User: The target is a DUF6894 family protein from the Sinorhizobium/Ensifer group, possibly a single domain of it, and the binder is a nanobody.

Target sequence: MRRYLFNIYAAGVVSRDEVGRKYPSDGPAVAYGQRIVDELTKDDDYRDAVIDVITASGRLVARLISSEAPLVYHVGQPTRQVSLH

Starting nanobody: EVQLVESGGGLVQPGGSLRLSCAASGFTPGLASMGWFRQAPGQEREFVAAINWIFGDTDYSDSAEGRFTISRDNAKNTVYLQMNSLKPEDTGVYFCARYDLLQAGSENMVWGQGTQVTVSS

Predicted starting complex, target first:
């Protein structure tokens, strides 16, 4: 069991996780972070939210965005905007 | 604003059980966790257990795992800590806490006044 921190970057604000959550490995921790970011991005105000999954020792495990990247359209010419992770 | 009121502390013998309650007023559902921290005299406040309000996912400290169970009652905006197999080292003041994952810094922690738990023969 290892404690992971979930830092959230949304709407110009950084929310640092000072409590964390225990998971047996990186995979389940990333899965939890993905659930959080997907819930956040249902609100248009937070659609660009990013979550860093970090071990308590400071190792960055993953940087997460919504599992559904929004399509961004310009007038008369749709452009797909895909966040890479 | 959120206000937290704890209850259920007391004196109990080793091996006994207690159930702590934390009623929240002004609580708005969201990406928040509620939980319990404890503090023995001369020690720093330590994490005991937490529950994520939307997903119901729980988390426990190593010392609480297997002995304590956190739960919630959404209709009453109340969180419970069932403490079984209590040991003298569980003695301390138990604080209910709420923290919102969307707020910056440690100042997003809201604390109750605490309830005393004493485990002694």
């Amino acid at each position: 069991m290892r404690r992971y921190l979930f830092n959230i970057y949304a709407a110009g604000v950084v929310s640092r996780d000072e409590v964390g959550r225990k998971y047996p490995s990186d995979g389940p921790a990333v899965a939890y972070g993905q659930r959080i970011v997907d819930e956040l991005t249902k609100d248009d105000d937070y659609r660009d939210a990013v979550i860093d999954v970090i071990t308590a020792s400071g190792r960055l495990v993953a940087r997460l965005i919504s599992s559904e990247a929004p399509l961004v359209y310009h007038v008369g010419q749709p452009t797909r905007q895909v966040s890479l992770h | 604003e959120v206000q937290l009121v704890e209850s259920g502390g007391g004196l109990v013998q080793p091996g006994g059980s207690l159930r702590l309650s934390c009623a929240a007023s002004g609580f708005t559902p969201g990406l928040a966790s509620m939980g319990w921290f404890r503090q023995a005299p001369g020690q720093e406040r330590e994490f005991v257990a937490a529950i994520n309000w939307i997903f119901g996912d729980t988390d426990y400290s190593d010392s609480a795992e297997g002995r304590f169970t956190i739960s919630r009652d959404n209709a009453k905006n109340t969180v419970y800590l069932q403490m079984n197999s209590l040991k003298p080292e569980d003695t301390g003041v138990y604080f209910c806490a709420r923290y919102d994952l969307l707020q910056a810094g440690s100042e997003n922690m809201v604390w109750g006044q605490g309830t005393q738990v004493t485990v002694s023969s």

What does the site look like?

Advisor: On the target, a helical stretch presents Y32, I36 and L40 beside the charged R35 and E39. Strands contribute I8, S15 and the basic R3, R21 and K22, while a loop carries D17, E18 and V19. Numbering runs sequentially along each chain and follows no antibody scheme. All structures and outcomes here are computed predictions about the interface, with nothing measured. Each mutant is compared with the baseline, the best design so far.

User: What happens with F to D at position 55 in CDR2, plus Q to L at position 103 in CDR3?

Advisor: The mutant is a much poorer predicted binder. In the baseline, F55 lies against the target's R35, I36 and E39, and Q103 makes a backbone hydrogen bond to target S15. The mutant cannot be placed reliably, so its contacts are unknown. Losing the aromatic ring may matter, but the edits are not separated.

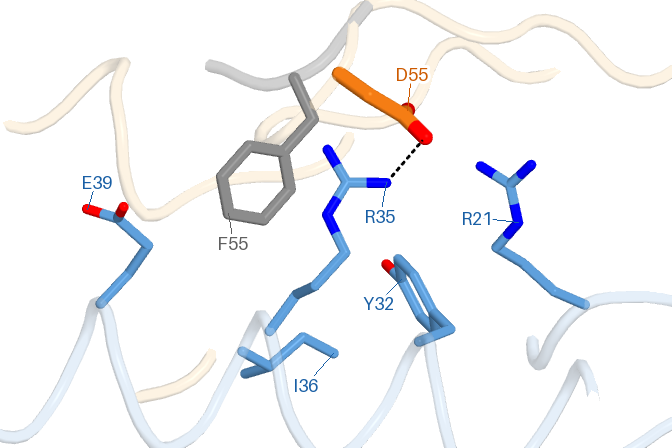
F to D at position 55 near target R35, I36 and E39, with the old side chain gray, the new one orange and target residues blue. Here and below, any dashes link polar atoms that lie close in one sampled model; some don't hold up in repeat predictions, and the text doesn't count them.

User: And D to W at position 57 in CDR2, with Q to T at position 103?

Advisor: That scores far below the baseline. The binder's D57 forms a salt bridge with target R35, which a bulky, neutral tryptophan cannot replace. No dependable complex emerges, and the edit at 103 may share responsibility.

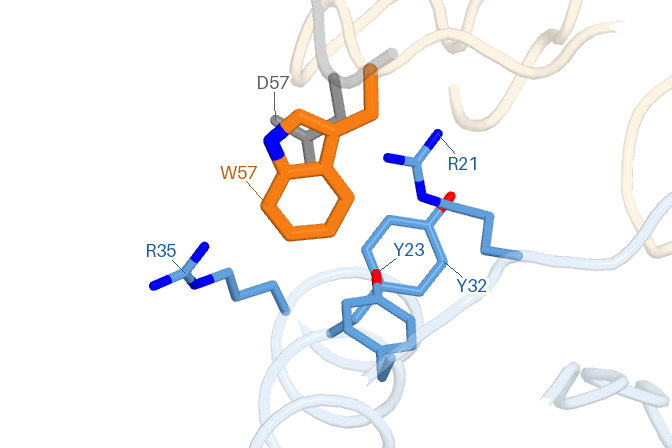
D to W at position 57, with target R21, Y32 and R35.

User: What about D to T at position 59, in CDR2?

Advisor: It is a large predicted loss. D59 pairs with the target's R3, rests against R21 and hydrogen-bonds to the backbone of K22. With threonine the binding arrangement becomes uncertain, plausibly because this basic patch needs a negative partner.

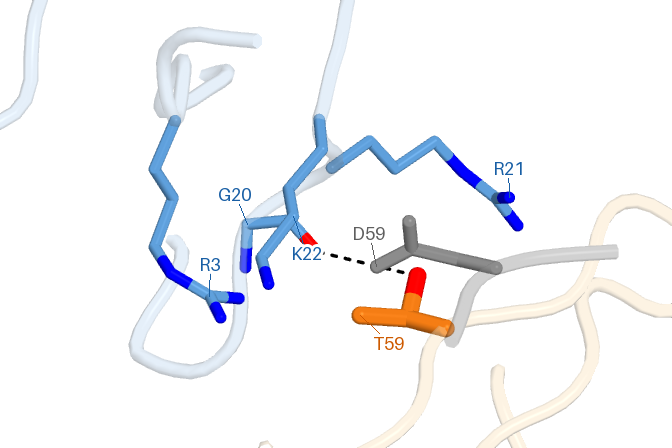
D to T at position 59, with target R3, R21 and K22.

User: How about D to P at position 57, with A to G at position 104 in CDR3?

Advisor: This mutant falls far below the baseline. Proline removes the charge facing target R35 and restricts the backbone, while glycine may loosen CDR3 where A104 grazes target V13, V14 and S15. Without a trustworthy pose, either explanation is tentative.

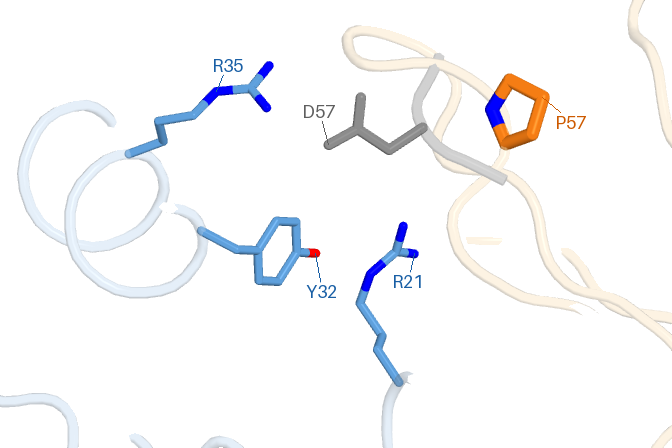
D to P at position 57, laid onto the baseline's pose near target R21, Y32 and R35.

User: What does F to D at position 55 do alongside A to S at position 104?

Advisor: It gives a much poorer predicted binder. The ring covering the target's helix is gone, and a lightly contacting alanine becomes polar. The new contacts cannot be established, though two poor mutants sharing D55 cast suspicion on that edit.

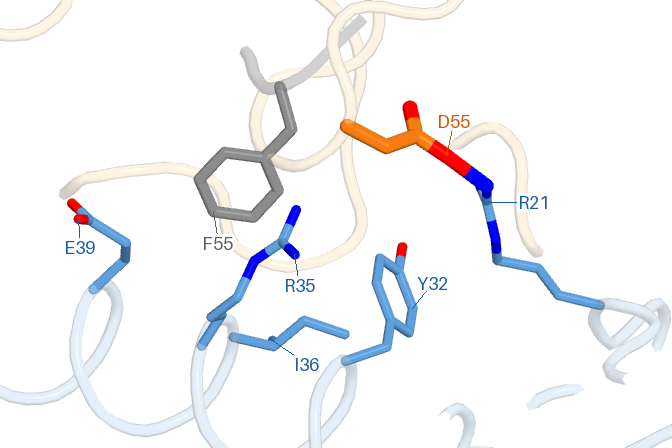
F to D at position 55, with target Y32, R35, I36 and E39.

User: And D to R at position 57 by itself?

Advisor: The predicted loss is large. An acid paired with target R35 becomes a longer, positive residue, and the nanobody has no reliable placement. Repulsion or crowding could contribute, in addition to the missing salt bridge. The starting design remains the baseline.

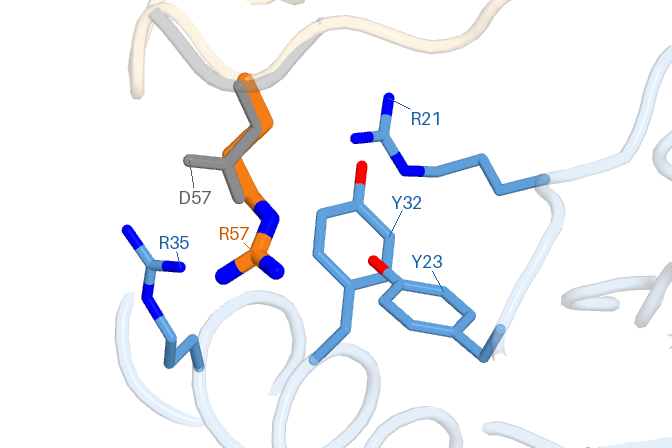
D to R at position 57, overlaid on the baseline's pose beside target R21, Y32 and R35.

User: What comes of S to R at position 106, in CDR3?

Advisor: This is a better predicted binder, and it becomes the baseline. Serine only brushes target E18, whereas R106 makes a backbone hydrogen bond with it. The binder's L102 and A104 gain backbone hydrogen bonds to target S15 as Q103 loses its own. No salt bridge appears at 106, so the benefit may come from a better seated loop, even though binder E107 now sits near the similarly charged E18.

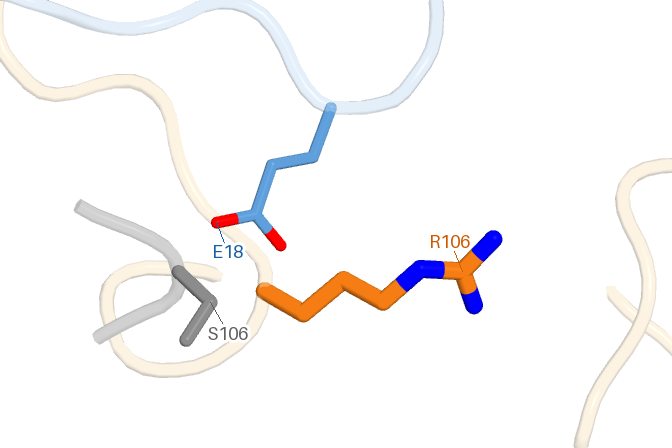
S to R at position 106, with target E18.

User: How does S to D at position 33, in CDR1, fare?

Advisor: It scores about level with the baseline and is not kept. Serine has no steady target contact, while aspartate forms a salt bridge with target R21. Binder D57 also gains a backbone hydrogen bond to R21, but binder N52 loses its hydrogen bond to target Y32. These changes may cancel out.

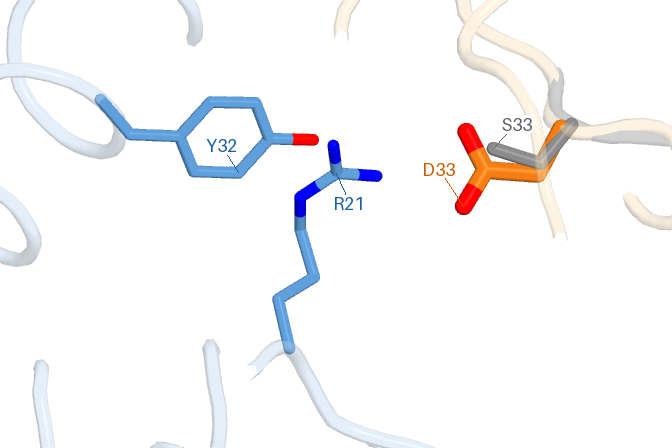
S to D at position 33, with target R21 and Y32.

User: What about D to Y at position 57 and A to L at position 104?

Advisor: Together they bring a large predicted loss. Tyrosine gives up the charge pairing with target R35, and leucine adds bulk where A104 now makes a backbone hydrogen bond to target S15. The modelled complex is too uncertain to show what either new residue does.

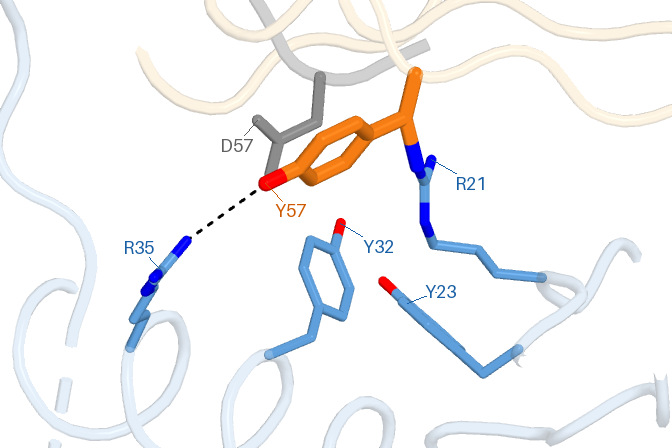
D to Y at position 57, with target R21, Y23, Y32 and R35.

User: And D to A at position 59?

Advisor: That mutant scores far below the baseline. A methyl group can supply neither the salt bridge to target R3 nor the hydrogen bond to the K22 backbone, and no convincing pose results. As with threonine, the missing carboxylate is the likely cause.

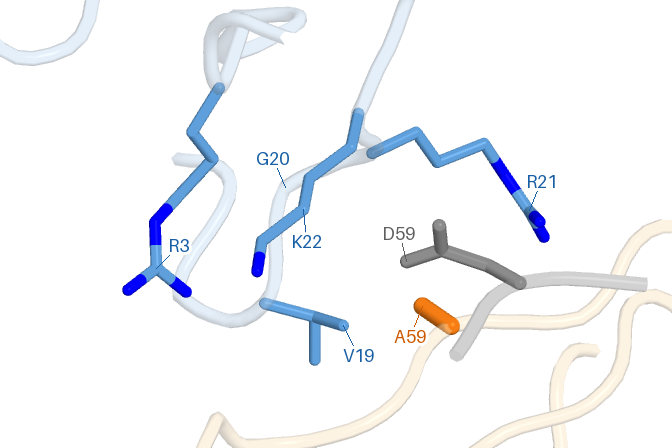
D to A at position 59, with target R3, R21 and K22.

User: What is the effect of G to P at position 105, in CDR3?

Advisor: It makes a poorer predicted binder. Glycine skims the target's R16 and E18, and proline does much the same while also grazing S15. These contacts do not explain the loss, though proline may constrain the loop unfavorably.

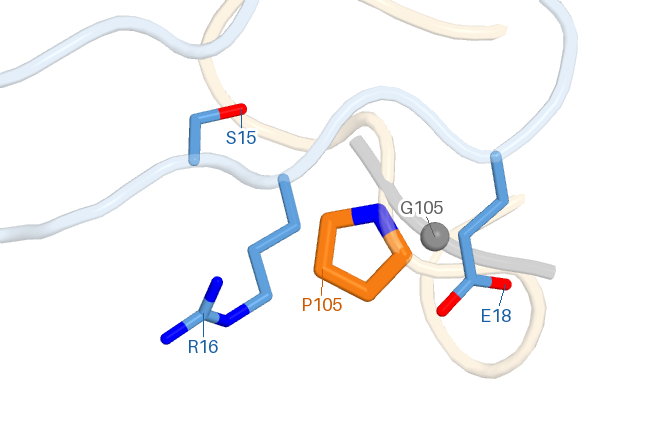
G to P at position 105, with target S15, R16 and E18.

User: How about N to F at position 52, in CDR2?

Advisor: The result is a large predicted loss. Asparagine hydrogen-bonds to target Y32, whereas phenylalanine presses against Y32 and I36. The mutant with D33 loses the same bond at no net cost, so the ring's bulk may be part of the problem.

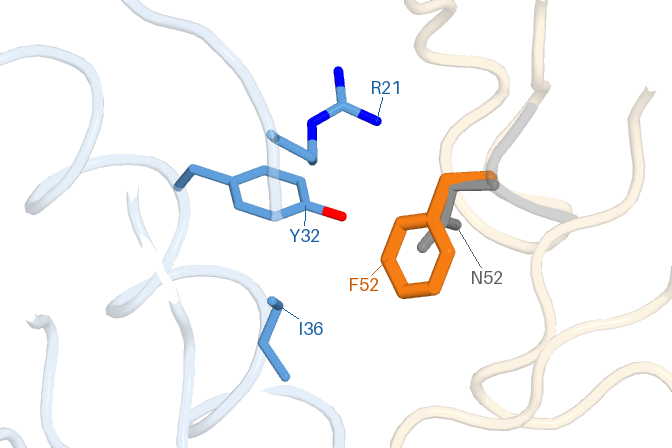
N to F at position 52, with target Y32 and I36.

User: And L to G at position 31, in CDR1?

Advisor: It is a much poorer predicted binder. In the baseline, leucine sits against target E39 and L40, while glycine hardly reaches I36 and E39. Binder L101 picks up contact with target I8, but that apparently cannot make up for leaving part of the helix uncovered.

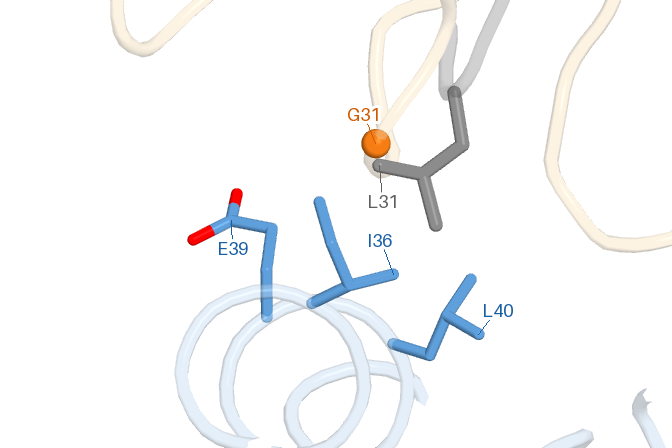
L to G at position 31, with target I36, E39 and L40.

User: What happens with D to F at position 57, plus Y to F at position 99 in CDR3?

Advisor: The pair scores far below the baseline. One edit removes the acid facing target R35, and the other strips the hydroxyl from a ring resting on target V19. No reliable arrangement is predicted. The other mutants at 57 point toward the lost acid, although F99 is not assessed alone.

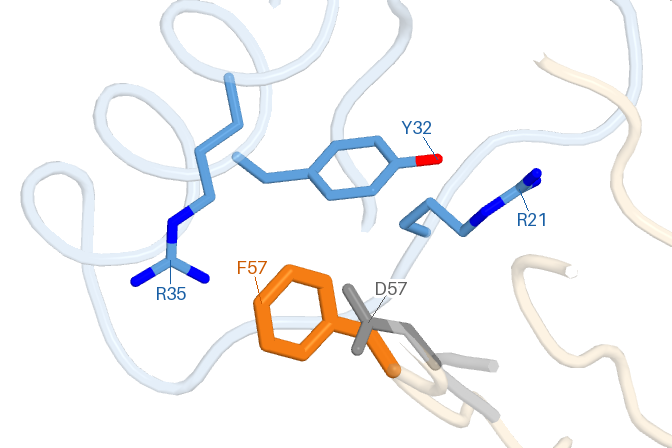
D to F at position 57, with target R21, Y32 and R35.

User: What about F to Y at position 55?

Advisor: That is a predicted loss. Tyrosine keeps the contacts with target R35, I36 and E39 and adds a hydrogen bond to E39. However, the bonds from binder N52 to target Y32 and from binder A104 to target S15 disappear, suggesting that accommodating the hydroxyl disturbs the fit elsewhere.

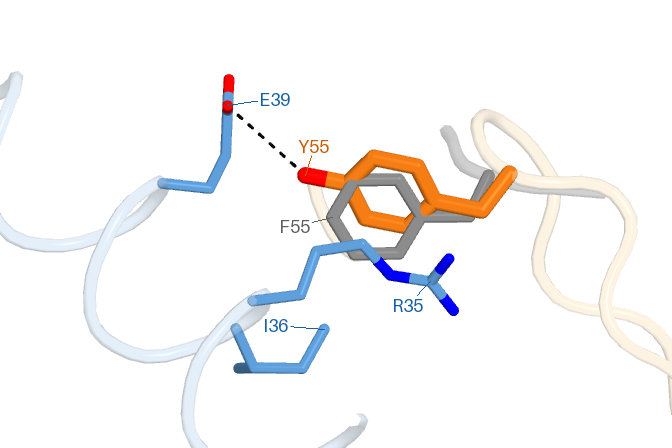
F to Y at position 55, with target R35, I36 and E39.

User: How does A to F at position 32, in CDR1, compare?

Advisor: It scores above the baseline, so F32 is carried forward with R106. Neither alanine nor phenylalanine has steady contact with the target. Elsewhere, binder Q103 regains its backbone hydrogen bond to target S15, and R106 settles against target E18. The effect seems indirect, perhaps through support of the binding loops.

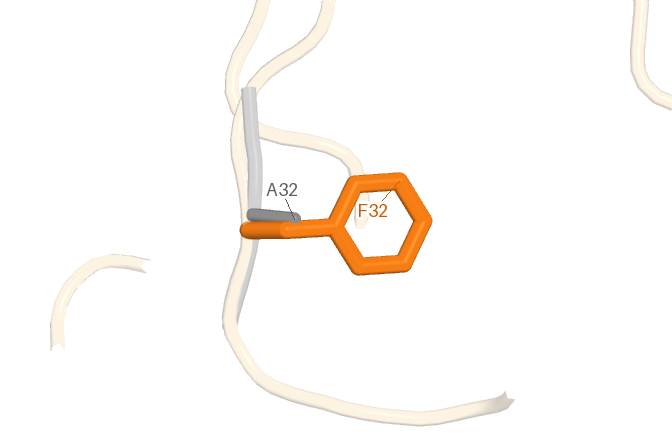
A to F at position 32, with no target residue close enough to be drawn.

User: And F to D at position 55 with T to E at position 58, both in CDR2?

Advisor: This gives a much poorer predicted binder. D55 forms a salt bridge with target R35, in place of the ring's broad contact with R35, I36 and E39. T58's backbone hydrogen bond to target R21 gives way to a glancing contact from glutamate. Either loss could outweigh the new charge pair.

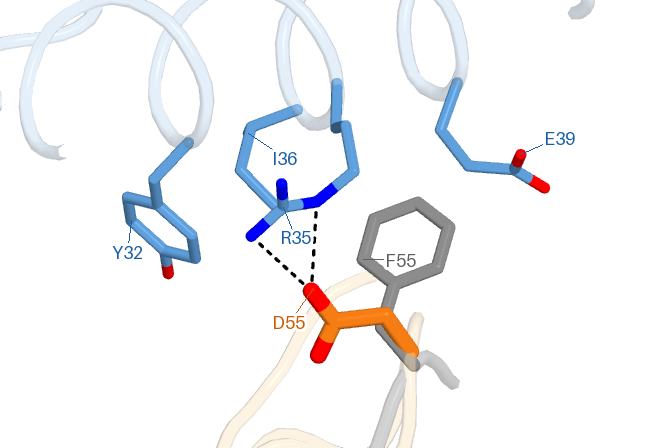
F to D at position 55, beside target Y32, R35, I36 and E39.

User: What about S to D at position 33 with Y to R at position 99?

Advisor: That is a predicted gain, and both edits join the baseline. D33 forms a salt bridge with target R21, where serine has no steady contact. R99 preserves tyrosine's contact with target V19 and adds a salt bridge to D17. Binder D57 gains a backbone hydrogen bond to R21, while N52 loses its bond to target Y32 and R106 its packing against target E18. Since D33 alone makes little difference on an earlier baseline, R99 or the combination probably accounts for the gain.

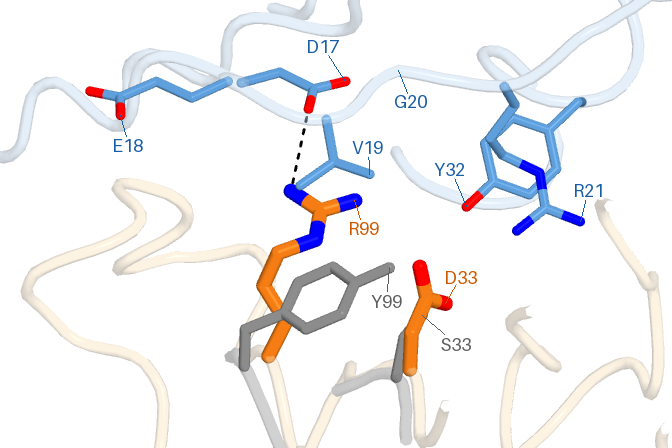
Y to R at position 99 and S to D at position 33, with target D17, V19 and R21.

User: And D to F at position 59?

Advisor: It scores far below the baseline. Phenylalanine still lies against target R21 but loses the salt bridge to R3 and the hydrogen bond to the K22 backbone. Binder D57 trades its backbone bond to R21 for a salt bridge, and binder L31 loses contact with target E39 and L40. Packing alone seems a poor substitute for this aspartate.

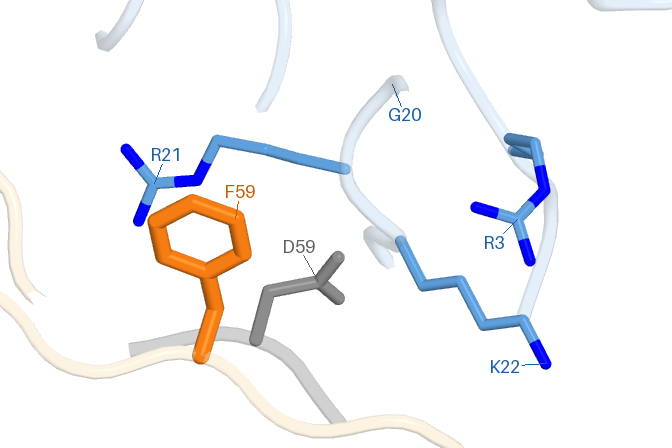
D to F at position 59, with target R3, R21 and K22.

User: Which design comes out best overall?

Advisor: The best carries A to F at position 32, S to D at position 33, Y to R at position 99 and S to R at position 106. It is a far better predicted binder than the start, with a confidently modelled interface.

Its sequence is: EVQLVESGGGLVQPGGSLRLSCAASGFTPGLFDMGWFRQAPGQEREFVAAINWIFGDTDYSDSAEGRFTISRDNAKNTVYLQMNSLKPEDTGVYFCARRDLLQAGRENMVWGQGTQVTVSS

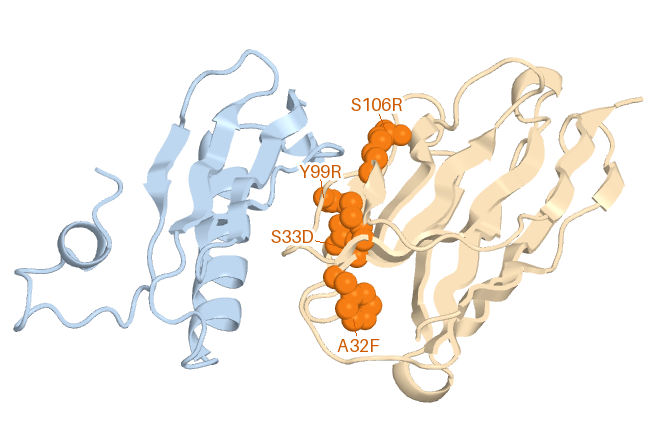
The whole final complex, with the target pale blue, the binder pale orange and side chains that differ from the start as orange spheres.

User: So what does this target want from a binder?

Advisor: The predictions favor acids facing the target's basic residues, above all binder D57 against R35 and D59 against R3. Binder D33 pairs with target R21, and the unedited framework residues D62 and E65 pair with target K22.

Against the target's helix, they favor hydrophobic side chains, with leucine at binder position 31 and phenylalanine at 55. The unedited binder L102 also covers target I8, L40 and Y46, and phenylalanine at binder position 32 appears to help indirectly. In CDR3, the favored design has arginine at 99 reaching target D17 and V19, arginine at 106 beside target E18, and backbone hydrogen bonds from positions 101 to 104 to target S15.

The predictions argue against removing the binder's acid at 57 or 59, and against glycine at 31, phenylalanine at 52, proline at 105 or tyrosine at 55. Aspartate at 55 also looks unfavorable, though it appears only alongside other edits. An added hydrogen bond or salt bridge has to be weighed against the contacts it displaces.